The binder covered a run of β-strands on a DUF695 domain-containing protein from a Planctomycetota bacterium, pairing with one exposed strand and laying a helix across the neighbouring side chains. Structures and binding effects alike were computed from models of the complex, and nothing was measured.

Target: MGKRADTNVDEPQSPAESSWFHGEVAYEGLPLFLRFPAQPDVDKLSELWPWLLVVTHRLEHVTDRGLPTADYNDSLIDFDEALVRGLSKKGQGTTVLVETFDCLRSYYFYARDEATIDEFEKEIVKRFPEHQLEWFRKPDPNWKLFRDYSTDFNFYP

Starting 89-residue minibinder: MKRSFVDTEFSLRILFKGGEIDKEEVIKRFKRMKRKIFIFVVSIEAEETDDGFVARVTTEDGDELDVEAVYFYEDGRAYAALKVRPVER

Structure prediction before any mutation:
Amino acid sequence: MGKRADTNVDEPQSPAESSWFHGEVAYEGLPLFLRFPAQPDVDKLSELWPWLLVVTHRLEHVTDRGLPTADYNDSLIDFDEALVRGLSKKGQGTTVLVETFDCLRSYYFYARDEATIDEFEKEIVKRFPEHQLEWFRKPDPNWKLFRDYSTDFNFYP
Amino acid sequence: MKRSFVDTEFSLRILFKGGEIDKEEVIKRFKRMKRKIFIFVVSIEAEETDDGFVARVTTEDGDELDVEAVYFYEDGRAYAALKVRPVER
Repeated sequence: MGKRADTNVDEPQSPAESSWFHGEVAYEGLPLFLRFPAQPDVDKLSELWPWLLVVTHRLEHVTDRGLPTADYNDSLIDFDEALVRGLSKKGQGTTVLVETFDCLRSYYFYARDEATIDEFEKEIVKRFPEHQLEWFRKPDPNWKLFRDYSTDFNFYP
Repeated sequence: MKRSFVDTEFSLRILFKGGEIDKEEVIKRFKRMKRKIFIFVVSIEAEETDDGFVARVTTEDGDELDVEAVYFYEDGRAYAALKVRPVER
């Protein structure tokens, strides 16, 4: 992870992310910002958590390049931590990737079951009613989306 | 050529800030799903219903999907809930 004279436009920093990797690439003419954990044991975890969940947050204050402004990004630290750690702290799933692109921040999870996702959604919406969110879910027992995404972007060379 | 990722049902729930449903945003959000599950929409043919819409979606691969969308309000918040099913031949 290179350090530059960067602002807080990137991602919130917290102790829970100390083992995570960060990347930035150009995609469709705009910056695509990625962060992802150390390589998970997909073969074992996919047996526990077969449900893909993607929570997408519409960013309200962005630069011309679709990234959050520094002050706004700082204001999102508690929300980001609640999403990133929400399932794993209860052993009900894990966050595998966070994507910031074109005015959206998307959190990708694999979760135990739909009831878990329903409970998680209710907790997040109750605690953070101010955010415009989209909740996508689909069975993905082989973790195909994560395998393809991590390979396409060379997460773990 | 992998088309197995569109072979199951999936669902999408959109929460609107401010309590108002934005119908065009629902369609826009659906079209942006290509980054999540590799669905590349060629066309959407939608019909409004009393509480949402139904639609037939065609993908670049020639697959067809049925969409059932319902708008509802809960705890002062507006939602659009979509269920998406592959069309069997």

The binder's first strand paired with target residues L133 to R137, and its first helix reached target V54, F101 and F136. Each trial made replacements in the incumbent, the best binder up to that point, and was compared with it.

According to the prediction, the D7→Y variant bound far worse than the incumbent. The binder's D7, in the loop before the first strand, had only grazed target K138, and the variant could not be placed reliably. Losing an acid near that lysine may have mattered, but so faint a contact hardly explained the size of the drop.

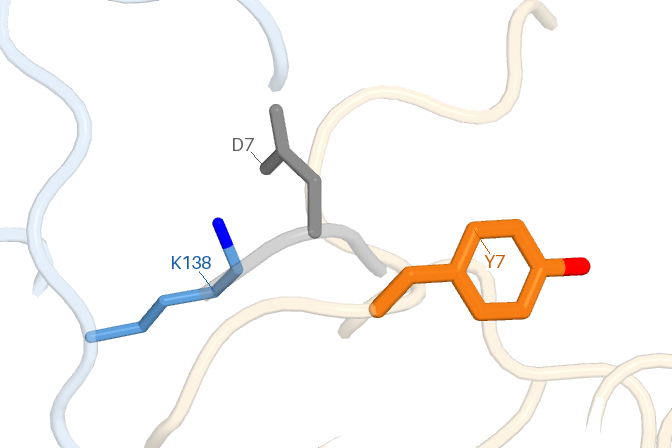
D7→Y beside target K138, with the variant laid onto the earlier pose, the old side chain in gray, the new one in orange and target residues in blue. Throughout, dashed lines are the polar contacts of just the one model drawn; the text counts only contacts that most of the models share.

F10→I seemed to diminish predicted affinity sharply. The binder's F10, on the pairing strand, had rested against target F136 and K138, and with isoleucine no dependable binding position emerged. A shorter, branched side chain probably could not cover the same surface as the ring.

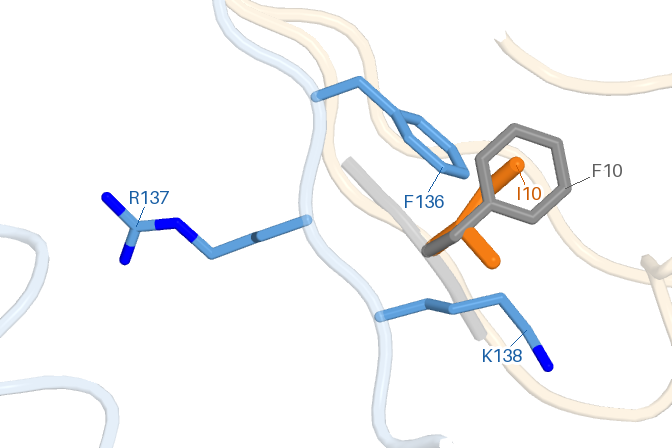
F10→I with target F136, R137 and K138.

The modelled interface after F10→L was plausibly far less stable. Leucine also left the binder's placement uncertain. With both aliphatic replacements faring badly, the site between target F136 and K138 appeared to need aromatic shape as well as hydrophobicity.

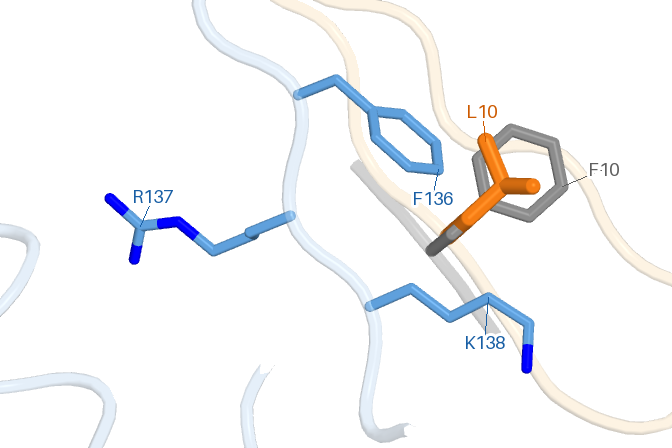
F10→L with target F136, R137 and K138.

The predicted interaction between the target and the L12→H variant suffered badly. The binder's L12 had lain against target E134 and F136, whereas the histidine variant had no well-defined position on the target. A compact polar ring may have been a poor substitute for leucine's nonpolar surface.

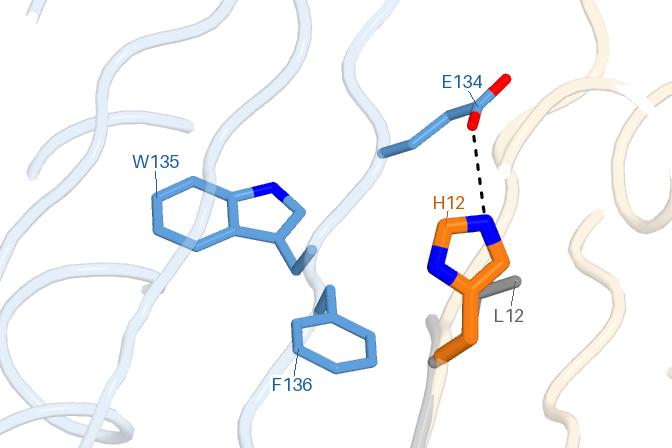
L12→H with target E134, W135 and F136.

For the R3→W/I37→F variant, expected binding was weaker than the incumbent's. In the N-terminal loop, tryptophan reached target L145 and D148, where arginine had made no lasting contact. On the helix, phenylalanine kept isoleucine's contact with target F136 and added V54 and L145. However, the binder's F5 lost target D140 and K144, and its L15 lost target V125. The trial could not show which replacement was responsible.

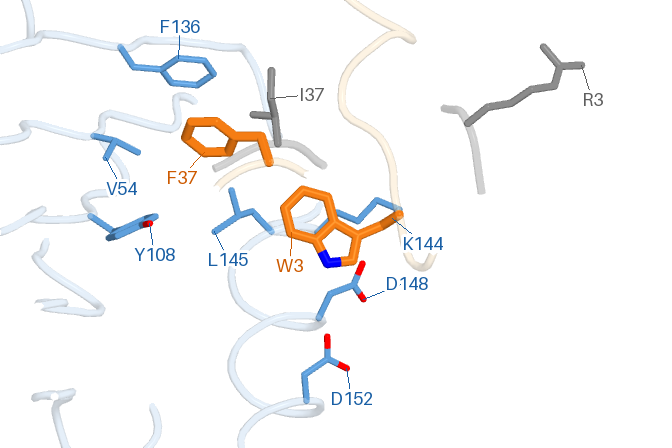
R3→W/I37→F with target V54, F136, L145 and D148.

Following L12→Y/K36→Q, the binder was predicted to bind more tightly, and this variant became the incumbent. Tyrosine kept leucine's contacts with target E134 and F136 and added a hydrogen bond to E134. On the helix, glutamine exchanged lysine's contact with target V54 for a backbone hydrogen bond with target Y108. Either new polar contact could have helped.

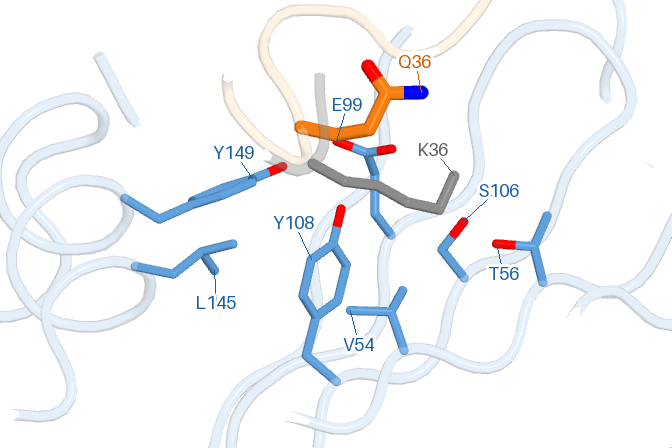
K36→Q with target V54, E99, S106 and Y108.

According to the prediction, F5→D/K17→Q bound worse than the incumbent. The binder's F5 had touched target L52, K138, D140, K144 and L145. Aspartate replaced all this with a salt bridge to K138, while the binder's D7 lost its own bridge to that lysine. In the loop after the strand, glutamine gave up a salt bridge to target E60, instead touching target Q132 and hydrogen-bonding to the P129 backbone. Both the lost nonpolar cover and the lost positive charge were possible causes.

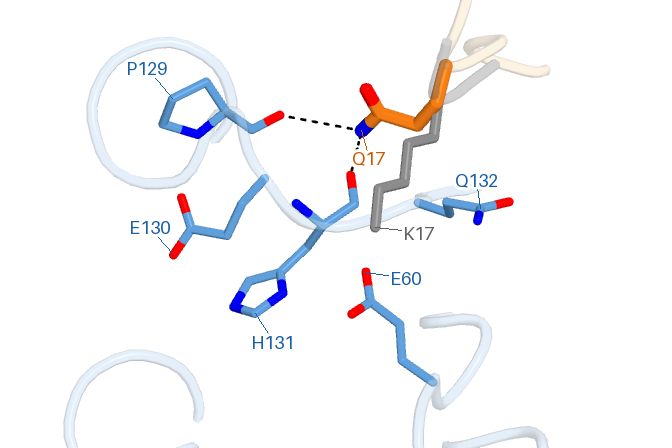
K17→Q with target E60, P129, E130 and Q132.

S11→E/L15→I seemed to enhance predicted affinity, and both replacements were carried forward. They preserved the strand's backbone hydrogen bonds to target R137 and L133. Glutamate still lay against R137, a plausible charge partner, though it also approached the like-charged target E114. Isoleucine touched target W135 where leucine had touched V125, and its β-branching may have suited the strand. Their contributions were not separated.

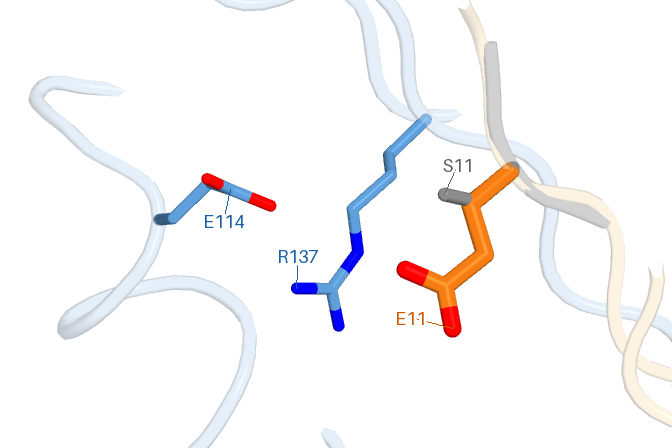
S11→E with target E114 and R137.

The modelled interface after I37→A was plausibly less stable. Alanine still touched target F136, but the adjacent binder Q36 lost its hydrogen bond with target Y108. A methyl group probably left this hydrophobic site underfilled.

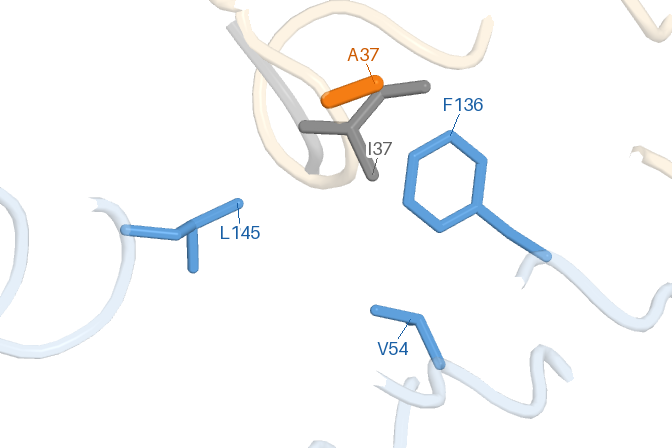
I37→A with target V54, F136 and L145.

The predicted interaction between the target and the R35→L variant suffered greatly. The binder's R35, on the helix, had leaned on target Y27 and F101 and formed a salt bridge with target E99. Leucine touched all of these but could not form the bridge, suggesting that charge mattered more here than nonpolar contact alone.

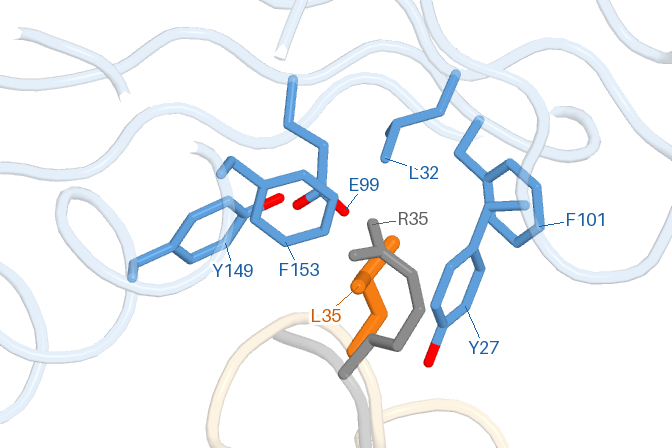
R35→L with target Y27, E99 and F101.

For the E9→V variant, we expected weaker binding than the incumbent's. Both side chains, just ahead of the binder's strand, merely brushed target K138 and P139, and binder R3 even gained a salt bridge to target D148. The contacts did not explain the decline.

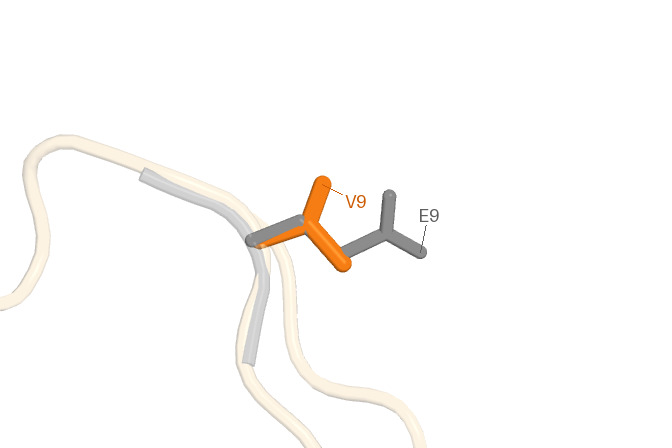
E9→V, with no target residue close enough to be drawn.

Following K17→L, the binder was predicted to bind less tightly. Leucine lay along target E130, H131 and Q132 but lacked lysine's salt bridge to target E60 and its hydrogen bond to the E130 backbone. Since glutamine had also lost that bridge, this acidic corner appeared to prefer a positive charge.

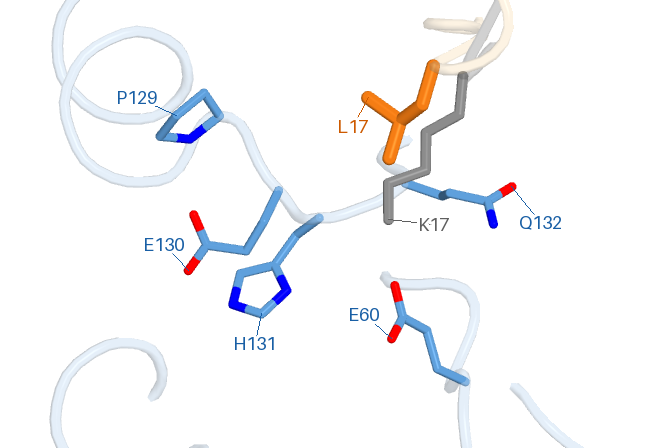
K17→L with target E60, E130, H131 and Q132.

According to the prediction, I37→F bound better than the incumbent and took its place. The ring extended the contact from target F136 to V54 and L145, and binder Q36 gained a hydrogen bond to target S106. Alanine, isoleucine and phenylalanine thus ranked in order of size, consistent with a hydrophobic site that had room to fill. This cast suspicion on R3→W in the earlier pairing, although the rest of the binder had since changed.

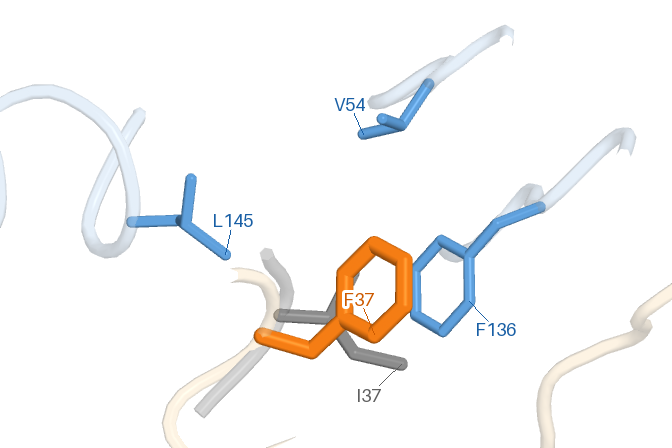
I37→F with target V54, F136 and L145.

R13→L/R35→Y seemed to diminish predicted affinity steeply. Leucine kept the strand's backbone hydrogen bond to target W135 but lost the salt bridge to target E121. Tyrosine touched target Y27, E99 and F101 but lost the bridge to E99. The result agreed with a need for charge at binder position 35, while leaving the separate cost of removing binder R13 unknown.

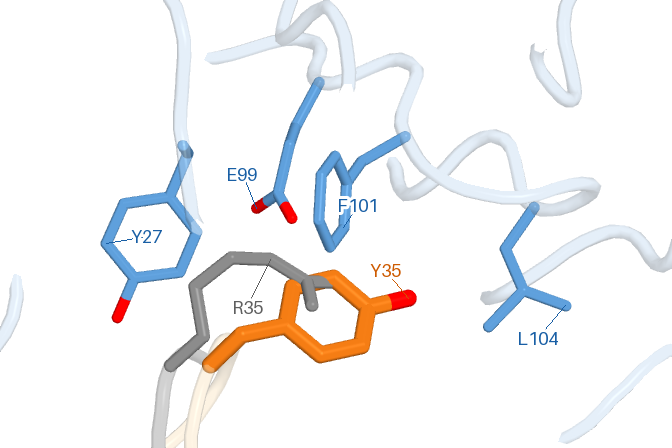
R35→Y with target Y27, E99 and F101.

The modelled interface after K2→R was plausibly much less stable. Near the binder's N-terminus, lysine had only skimmed target D152, and arginine found no consistent partner. The charge was unchanged, and the contacts offered no convincing reason for so large a loss.

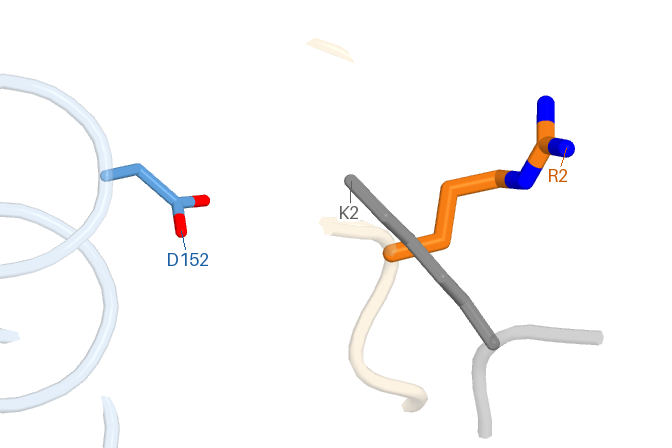
K2→R with target D152.

The predicted interaction between the target and the Y12→M/M33→E variant suffered severely. Methionine still touched target E134 but lost tyrosine's hydrogen bond to it and the contact with target F136. The binder's M33, on the helix, had made no persistent contact in the incumbent. Glutamate there brought a negative charge close to target E134, and binder R29 lost its salt bridge to that residue. Repulsion and the missing hydrogen bond may both have contributed.

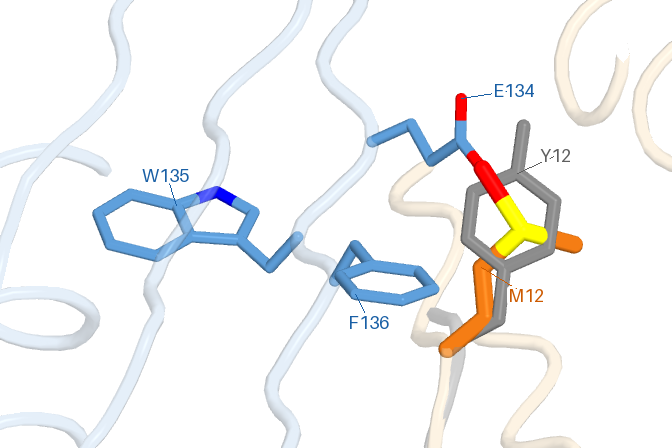
Y12→M with target E134, W135 and F136.

For the K34→L variant, expected binding was stronger than the incumbent's, and the replacement was kept. Lysine had scarcely reached target E28, and leucine had no regular contact with the target. Binder R29 gained contact with target R58 and a hydrogen bond to target Q132, while binder F5 shifted from target D140 and K144 to L52. Any benefit was probably indirect, perhaps through the stability or seating of the helix.

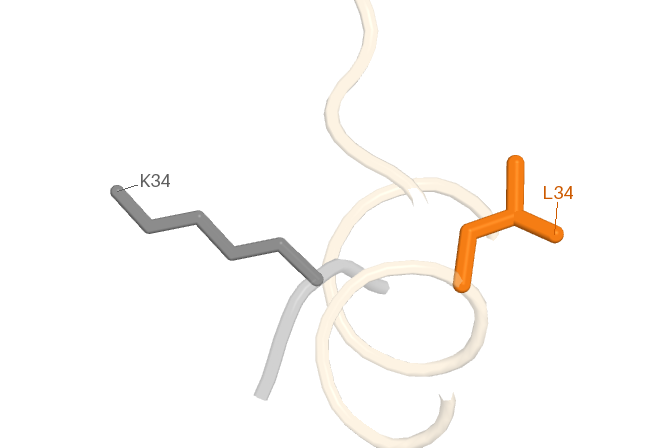
K34→L, with the old binder laid onto the new pose and no target residue close enough to be drawn.

That variant was the best design overall, carrying S11→E/L12→Y/L15→I/K34→L/K36→Q/I37→F. It had a confidently modelled interface and was predicted to bind far better than the starting design.

Final design: MKRSFVDTEFEYRIIFKGGEIDKEEVIKRFKRMLRQFFIFVVSIEAEETDDGFVARVTTEDGDELDVEAVYFYEDGRAYAALKVRPVER

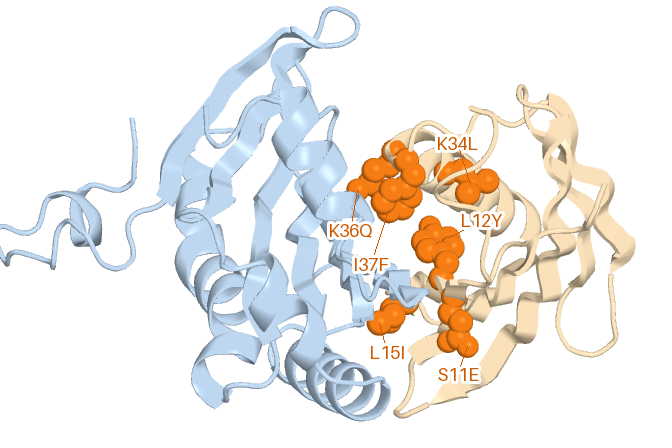
The whole final complex, with the target in pale blue, the binder in pale orange and the side chains that differ from the start as orange spheres.

The predictions favored a binder strand paired with target L133, W135 and R137, and aromatic cover around target F136. The clearest evidence was for phenylalanine at binder position 10, against target F136 and K138, and at position 37, against target V54, F136 and L145. Binder F5 covered the same patch, though it was never replaced alone. Hydrogen-bonding Y12 and Q36, facing target E134 and S106/Y108 respectively, were favored as a pair, as were binder E11 and I15 on the strand. Leucine was preferred to lysine at binder position 34, despite making no steady contact.

Around this core, the predictions favored positive side chains facing the target's acids: binder K17 at target E60, binder R35 near target E99 or E28 (its partner in the final model) and, less certainly, binder R13 at target E121. They argued against shrinking the central hydrophobic residues, neutralizing those charges, placing histidine at binder position 12 and, tentatively, adding an acid near target E134. They also favored keeping binder K2, D7 and E9, where replacements fared poorly even though the original contacts had been faint.